# Editing a nanobody against a flavin reductase-like protein

The target was a flavin reductase-like domain-containing protein from Bacillota.

Target sequence: MNFEEINLKELDFNPFKKVDDWALLTAGTRDEFNMMTVTGVMCGKFFLKPMIQVYAHPDRYTYEFLKDSDYFTVSFFDIPHHPALQVCGKVHGNECDKVAESGLHPIPFENTVIFEEAKMIFVCKKVYHTDVEKENFDSQELFKEYYKDMSTFHTIFLGQIEKALVRNDN

Starting nanobody, numbered sequentially along the chain: QLQLVESGGGLVQAGGSLRLSCTASGSIDHGGWFRQGPGKEREFVAYIFMIDGTTYYADSVKGRFTISRDNAKNTLYLQMNSLKSEDTAVYYCAAFRNDLDGPIDVWGKGTRVTVSS

Predicted structure:
Amino acid sequence: MNFEEINLKELDFNPFKKVDDWALLTAGTRDEFNMMTVTGVMCGKFFLKPMIQVYAHPDRYTYEFLKDSDYFTVSFFDIPHHPALQVCGKVHGNECDKVAESGLHPIPFENTVIFEEAKMIFVCKKVYHTDVEKENFDSQELFKEYYKDMSTFHTIFLGQIEKALVRNDN
Amino acid sequence: QLQLVESGGGLVQAGGSLRLSCTASGSIDHGGWFRQGPGKEREFVAYIFMIDGTTYYADSVKGRFTISRDNAKNTLYLQMNSLKSEDTAVYYCAAFRNDLDGPIDVWGKGTRVTVSS
């Protein structure tokens, strides 16, 4: 409803603080979509284009939507919405009730879905993906910290930012 | 695994003060206080980043409530001053640890604060 498209160069965004604010990763269309809360968002210039990098484990239901979709969105919220983001972060395999349990209001947006409560949204075209591989870790300490007891690893998805939307309800 | 122990709730007269405490059994990345009044939805009260002490407050409590932390004790505090009847609620401590698959959260059982006129 009350979103404006903004110029990325005018964005007041510190990714190191914004990662700590959590984000909602959404993939799919108005008829079928899924979302999950993420804490690992990277952004910047890659392939000379503005990019967001997200990752998801194959065990998450949203993963299937990320694999099958051309687009995904990354949405940031004010602190009062953290309870809703917790619901979206706890979801296992069959999470078709996240919208109802979170209380968030999905809005169709072009070939994606955004949320009314969001304060800032990146609309991203998925352009690349790669699986995390054990043999590619140059730091064995890092691998052991996150993966030593796991047999499957996250997939990294790279999205070119096509639009940035900001809530204008001030 | 990660556990929270809350204390400090009780009955207090309007205009009075209370201090809530919440101790985590291990390190946390963010901490917060939420509350749920009678017949109302749970609402955000205050939030703190443990690493640098940055805080956020709901408009309804700004200037009256102060969140703080003691990283050595893994403890959060909520100093509540100038209490009003509208502040009557069950207050929940929340602790958050960032993880690769999203945040892991732990919630306290809640401590009741009753503000009498």

All structures and effects on binding described here were computed, so they are plausible estimates and not measurements.

## 1. Tyr47Trp/Asp99Leu

Following Tyr47Trp/Asp99Leu, predicted binding was reduced, and the starting design remained the incumbent, the best so far. Binder Tyr47 had rested against target Ile79 and His82, while the backbone of binder Asp99 hydrogen-bonded to target Thr39. The variant could not be placed reliably on the target, so neither the larger ring nor the lost charge could be singled out.

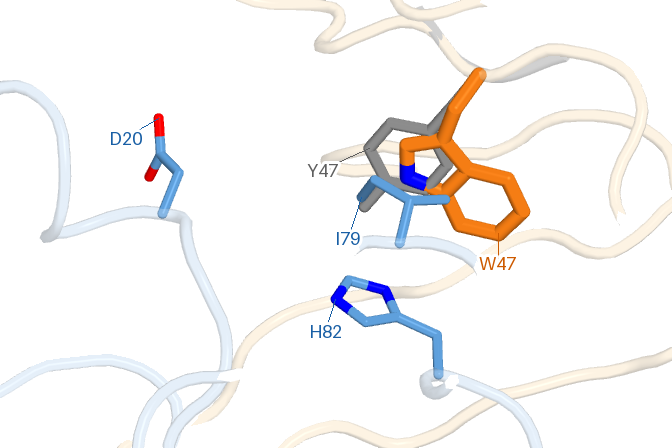
Tyr47Trp with target Asp20, Ile79 and His82, showing the old side chain in gray, the new one in orange and target residues in blue. Only one of the repeated predictions is pictured each time, with dashes for its possible hydrogen bonds; the discussion ignores those that don't recur across predictions.

## 2. His30Gln

The His30Gln variant was compared with the incumbent, and its predicted binding was judged better. Binder His30 had leaned on target Asp20 and hydrogen-bonded to its backbone. Glutamine kept that bond, packed against target Trp22 and added a hydrogen bond to target His82. Its flexible amide side chain probably reached partners that the rigid ring could not. The edit was carried forward.

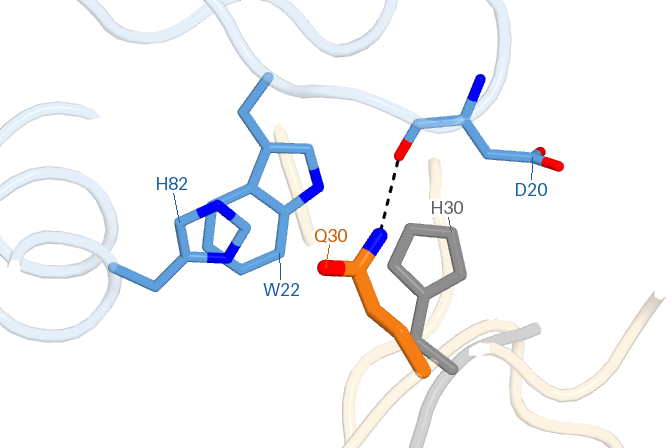
His30Gln with target Asp20, Trp22 and His82.

## 3. Ile51Asp

All told, the Ile51Asp variant was predicted to bind about as well as the incumbent, and it was not kept. Binder Ile51 had only grazed target Asp20, whereas aspartate formed a salt bridge with target Lys18. Binder Phe49 also gained packing against target Lys18 and Val19. However, binder Gln30 lost its bond to target Asp20, and binder Tyr47 lost hold of target His82. The gains and losses may have cancelled.

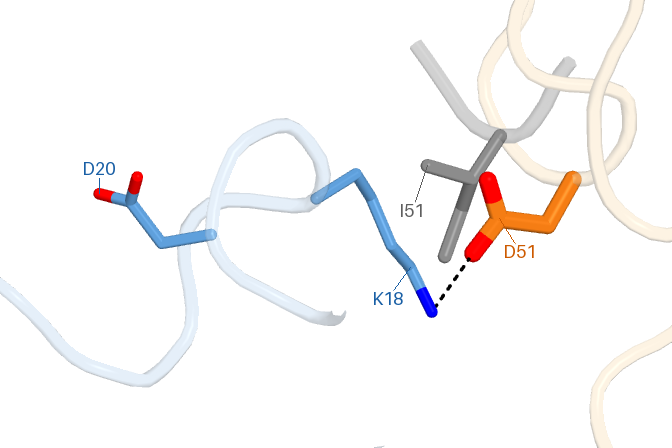
Ile51Asp with target Lys18 and Asp20.

## 4. Asp99Gln/Pro103Tyr/Asp105Ser

After Asp99Gln/Pro103Tyr/Asp105Ser, modelled binding was weaker. Binder residue 99 kept its backbone bond to target Thr39. Binder Pro103 had nestled against target Trp22, Thr37 and Thr39; tyrosine gave up Thr39 and extended to target Gln86, Gly89 and Lys90. Binder Ser105 lacked the aspartate's hydrogen bond to Gln86 and salt bridge to Lys90, and binder Gln30 lost its bond to target His82. The tyrosine's wider reach apparently did not compensate.

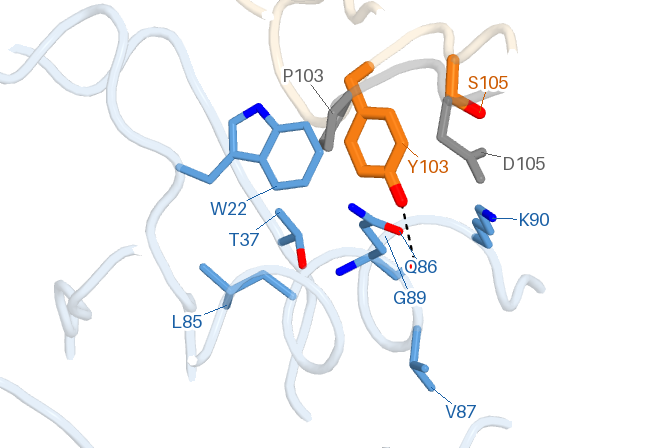
Pro103Tyr and Asp105Ser with target Trp22, Thr37, Gln86, Gly89 and Lys90.

## 5. Tyr47Ser/Asp101Leu

Set against the incumbent, Tyr47Ser/Asp101Leu was judged far worse in predicted binding. Binder Tyr47 had packed against target Ile79 and hydrogen-bonded to target His82. Binder Asp101 had bonded to target His154 and, through its backbone, to target Arg60. No dependable complex emerged. Serine lacks the ring and leucine's side chain cannot hydrogen-bond, so either edit could have removed an anchor.

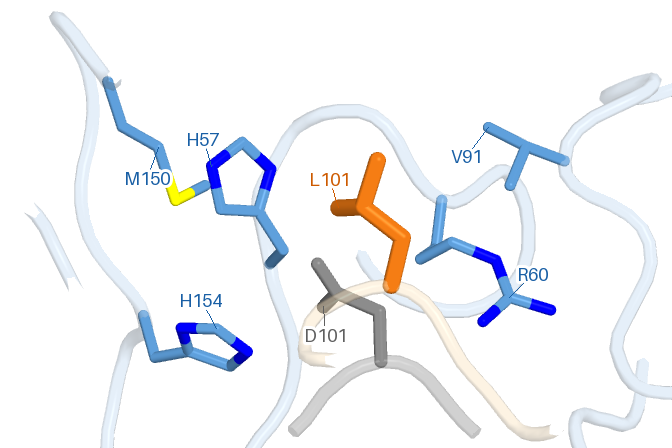
Asp101Leu with target His57, Arg60, Val91, Met150 and His154.

## 6. Tyr47Arg/Leu100His

Overall, the Tyr47Arg/Leu100His variant was expected to bind far more weakly. It replaced the binder's ring beside target Ile79 and His82 with a charged chain, and put a polar ring where binder Leu100 had lain against target Tyr146 and His154. Both sites may prefer less polar packing, although the variant's position on the target was too uncertain to show this.

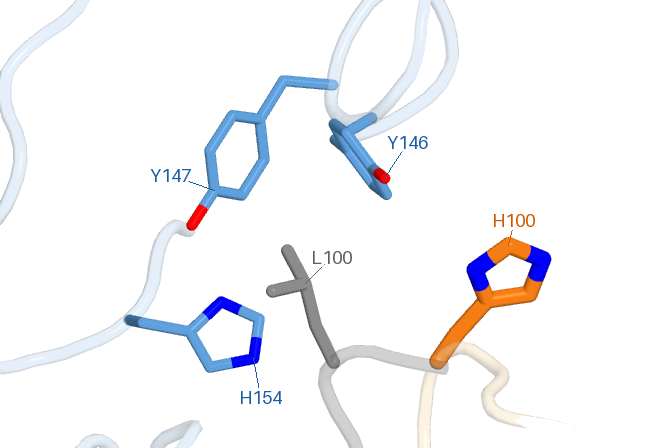
Leu100His laid onto the incumbent's pose, with target Tyr146, Tyr147 and His154.

## 7. Asp99Tyr/Asp101Ile

Following Asp99Tyr/Asp101Ile, predicted binding fell sharply, and no reliable arrangement of the two proteins was found. The binder's two aspartates had made backbone hydrogen bonds to target Thr39 and Arg60, respectively, and Asp101 had also bonded to target His154. As in trial 5, a large loss accompanied a hydrophobic residue at binder position 101, hinting at a need for polarity there without isolating it.

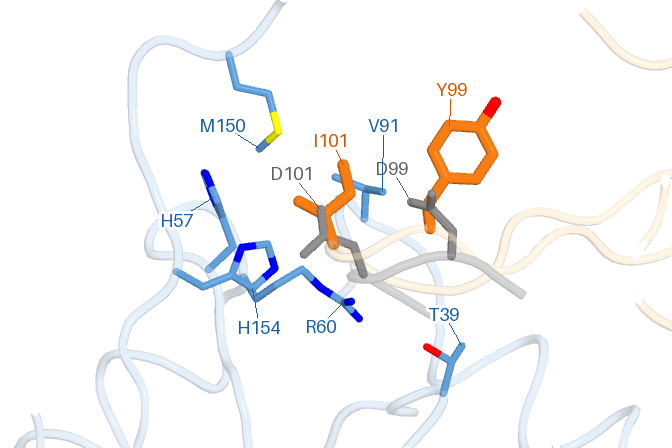
Asp99Tyr and Asp101Ile with target Thr39, His57, Arg60 and His154.

## 8. Leu100Ser/Pro103Val/Asp105Leu

The Leu100Ser/Pro103Val/Asp105Leu variant was weighed against the incumbent, and its computed binding was far worse. The edits altered three footholds of the binder's long third loop: Leu100 on target Tyr146 and His154, Pro103 on target Trp22, Thr37 and Thr39, and Asp105 on target Gln86 and Lys90. Without a trustworthy structure, their separate costs remained unknown.

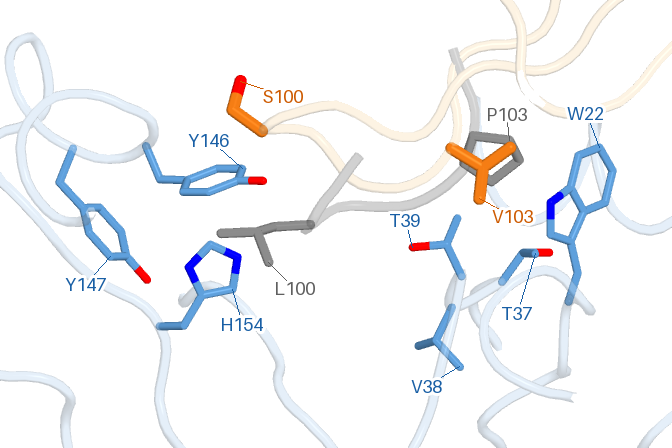
Leu100Ser and Pro103Val laid onto the incumbent's pose, with target Trp22, Thr37, Thr39, Tyr146 and His154.

## 9. Phe49Asn/Phe96Lys

All told, the Phe49Asn/Phe96Lys variant was predicted to bind much more weakly. Binder Phe49 had packed against target Asp20 and Ile79, and binder Phe96 against target Trp22 and Gln86. The new contacts could not be determined with confidence. Losing nonpolar surface beside Ile79, or partly burying a charge beside Trp22, could each have been costly.

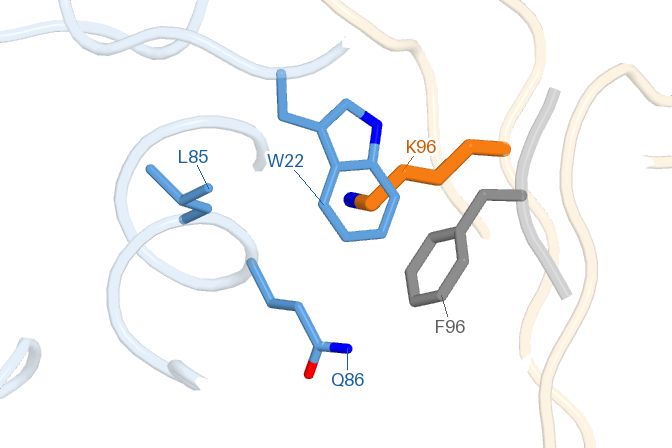
Phe96Lys with target Trp22, Leu85 and Gln86.

## 10. Asp99Thr/Leu100Met/Asp105Ser

With Asp99Thr/Leu100Met/Asp105Ser, predicted binding was enhanced, and all three edits joined His30Gln in the incumbent. Binder Thr99 preserved the backbone bond to target Thr39. Binder Met100 kept the leucine's contacts with target Tyr146 and His154 and also reached target Tyr55, as might suit a flexible, nonpolar chain among aromatic rings. Binder Ser105 still hydrogen-bonded to target Gln86 but gave up the salt bridge to target Lys90. That bridge therefore seemed dispensable, though no single edit could take the credit.

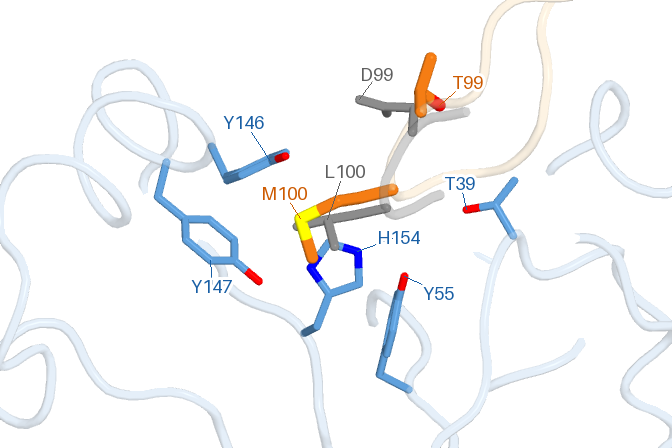
Asp99Thr and Leu100Met with target Thr39, Tyr55, Tyr146 and His154.

## 11. Tyr47Thr/Phe49Lys/Phe96Tyr

Compared with the new incumbent, Tyr47Thr/Phe49Lys/Phe96Tyr was judged worse in modelled binding. Binder Lys49 stayed against target Ile79 and traded packing on target Lys18 for a salt bridge to target Asp21. Binder Tyr96 added a hydrogen bond to target Gln86. Yet binder Thr47 made no lasting contact, and binder Phe44 and Trp107 came away from target Pro80 and Pro83, respectively. Lost packing along this helical stretch probably outweighed the new polar bonds.

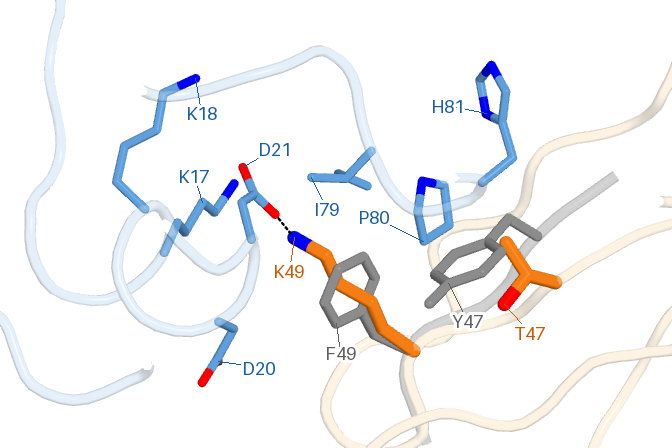
Tyr47Thr and Phe49Lys with target Lys18, Asp21, Ile79 and Pro80.

## 12. Asp52Arg/Tyr56Glu

On balance, the Asp52Arg/Tyr56Glu variant was expected to bind more weakly. Binder Asp52 had merely brushed target Lys18, while arginine bonded to the backbone of target Lys17 and formed a salt bridge with target Asp21. Binder Tyr56 had covered target Val19 and Ile79, but glutamate retained only Ile79. Putting a charge against that hydrophobic patch may have cost more than the arginine supplied.

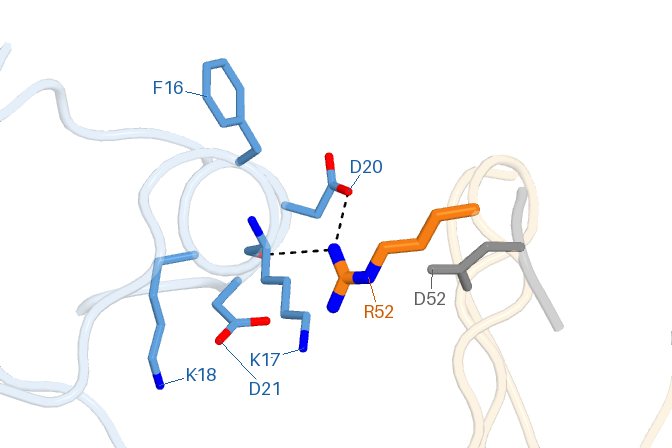
Asp52Arg with target Lys17, Lys18 and Asp21.

## 13. Ile51Val/Phe96Tyr

Following Ile51Val/Phe96Tyr, predicted binding was essentially unaltered, and the incumbent stayed. Shortening binder residue 51 removed only a glancing contact with target Lys18. Binder Tyr96 sat against target Trp22 and Gln86 just as phenylalanine had. This apparent tolerance suggested that the loss in trial 11 came from the edits at binder positions 47 and 49.

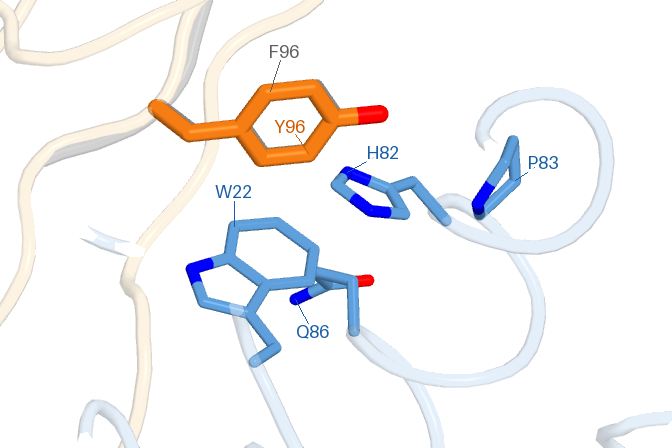
Phe96Tyr with target Trp22, His82, Pro83 and Gln86.

## 14. Pro103Ser

The Pro103Ser variant was assessed against the incumbent, and its predicted binding was far worse. Serine kept contact with target Trp22 and gained a hydrogen bond to target Gln86, but lost the proline's packing on target Thr37 and Thr39. Binder Asp101 also picked up a contact with target Met36. As a lone edit, this tied the loss to binder position 103. Proline probably both fitted the target's strand and stiffened the binder's loop.

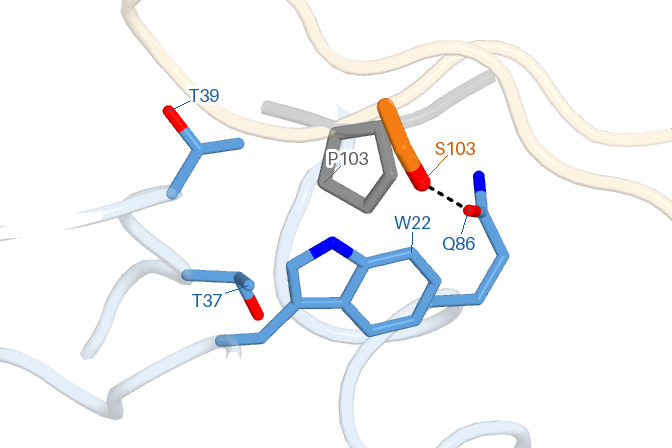
Pro103Ser with target Trp22, Thr37, Thr39 and Gln86.

## 15. Ile51Asp/Phe96Ala

All told, the Ile51Asp/Phe96Ala variant was predicted to bind far more strongly, and both edits were carried forward. Binder Asp51 turned a marginal contact with target Lys18 into packing and a salt bridge, and binder Phe49 gained target Val19. Binder Ala96 still touched target Trp22 but no longer target Gln86, which now hydrogen-bonded to binder Trp107 in place of binder Ser105.

Removing the ring may have let neighbouring residues settle better. Ile51Asp alone had made little difference in trial 3, pointing to the alanine or to the combination, but that trial used an earlier incumbent and Phe96Ala was not tested alone.

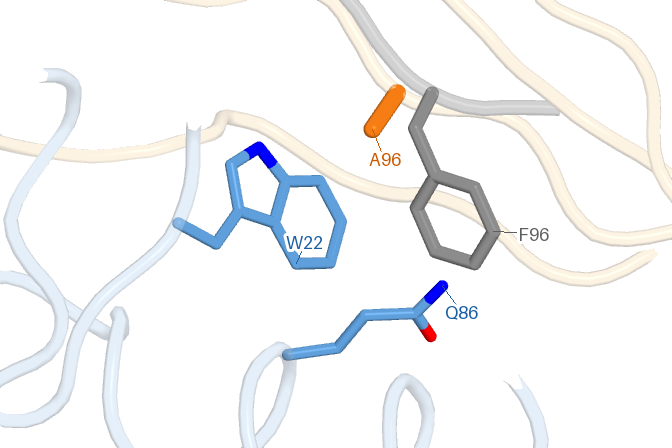
Phe96Ala with target Trp22 and Gln86.

## 16. Gly102Leu/Ser105Thr

After Gly102Leu/Ser105Thr, computed binding was reduced. Binder Gly102 had skimmed target Thr37, Val38 and Thr39, whereas leucine packed against target Arg60 and Gly89. Binder Thr105 kept target Gln86 and added target Trp22, and binder Met100 gained a backbone bond to target Thr39. However, binder Gln30 and Tyr47 both lost their hydrogen bonds to target His82, suggesting that extra bulk in the loop disturbed the fit elsewhere.

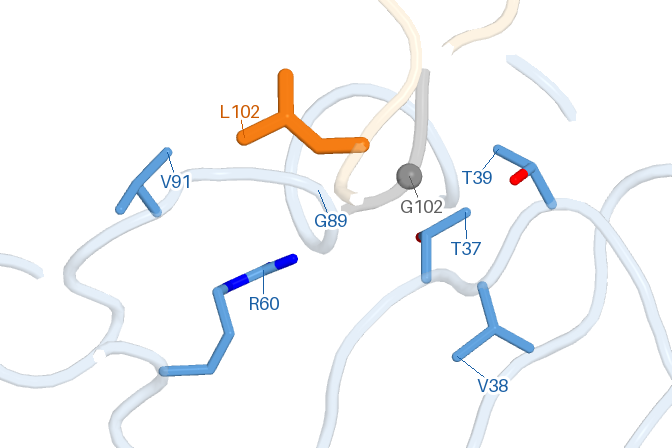
Gly102Leu with target Thr37, Val38, Thr39, Arg60 and Gly89.

## 17. Phe49Ile/Gly102Ala

Held against the incumbent, Phe49Ile/Gly102Ala was judged worse in predicted binding. Binder Phe49 had spanned target Lys18, Val19 and Ile79. Isoleucine met only target Asp20, and binder Asp51 lost its salt bridge. Binder Ala102 touched target Gly89, while the backbone of binder Asp101 switched its bonding from target Arg60 to Thr39. The missing ring, the rearranged loop or both could have been responsible.

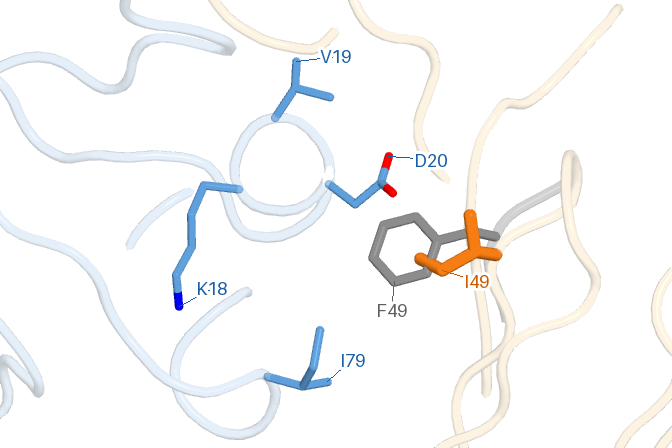
Phe49Ile with target Lys18, Val19, Asp20 and Ile79.

## 18. Phe49Thr/Tyr56Trp/Gly102Arg

Overall, the Phe49Thr/Tyr56Trp/Gly102Arg variant was expected to bind far more weakly. Binder Thr49 retained only target Lys18, while binder Trp56 preserved the packing on target Val19 and Ile79. Binder Arg102 formed a salt bridge with target Asp59 but pressed against the like charge of target Arg60. Although the loop gained backbone bonds to target Thr39, binder Asp101 lost its bond to Arg60, binder Met100 left target Tyr55, and binder Tyr47 lost its bond to target His82. Repulsion and lost packing may both have contributed.

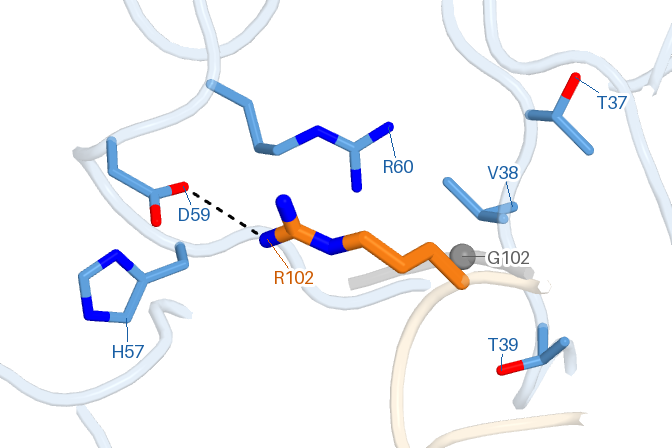
Gly102Arg with target Thr37, Thr39, His57, Asp59 and Arg60.

## The final design and what the target wants

The best design came from trial 15 and carried His30Gln/Ile51Asp/Phe96Ala/Asp99Thr/Leu100Met/Asp105Ser. Its interface was modelled with confidence, and its predicted binding was far better than that of the start.

Final sequence: QLQLVESGGGLVQAGGSLRLSCTASGSIDQGGWFRQGPGKEREFVAYIFMDDGTTYYADSVKGRFTISRDNAKNTLYLQMNSLKSEDTAVYYCAAARNTMDGPISVWGKGTRVTVSS

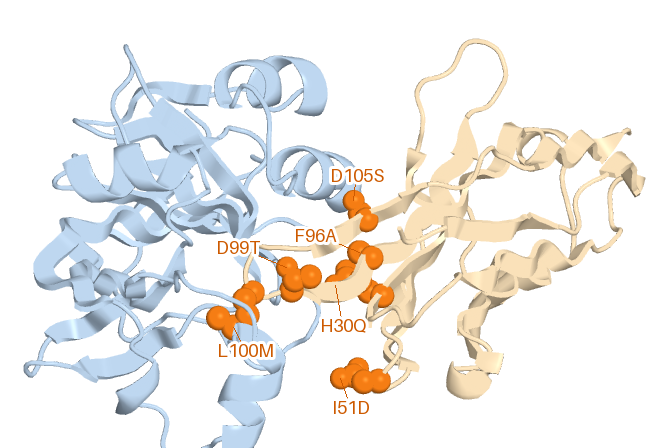
The whole final complex, with the target in pale blue, the binder in pale orange and side chains that differ from the start as orange spheres.

The predictions favored aromatic residues at binder positions 44, 47, 49 and 56, gathered around target Ile79, with the last two also covering target Val19. Every variant that replaced binder Tyr47, Phe49 or Tyr56 fared worse, although always alongside other edits. Polar contacts bordered this patch: binder Gln30 and Tyr47 bonded to target His82, binder Asp51 paired with target Lys18, and binder Trp107 bonded to target Gln86. Of the retained edits, only His30Gln improved predicted binding on its own.

In the binder's long loop, the predictions most clearly favored Pro103 against target Trp22 and Thr37. Evidence from combined edits also supported a small residue at 96, threonine at 99 with its backbone bonded to target Thr39, and a flexible nonpolar chain at 100 among target Tyr55, Tyr146 and His154. It likewise supported aspartate at 101 beside target Arg60 and His154, glycine at 102 and serine at 105.

The predictions disfavored variants that put a polar residue at binder position 100, a hydrophobic one at 101 or a side chain at 102, and those that removed the proline at 103. They also disfavored trading established packing for a new salt bridge or hydrogen bond.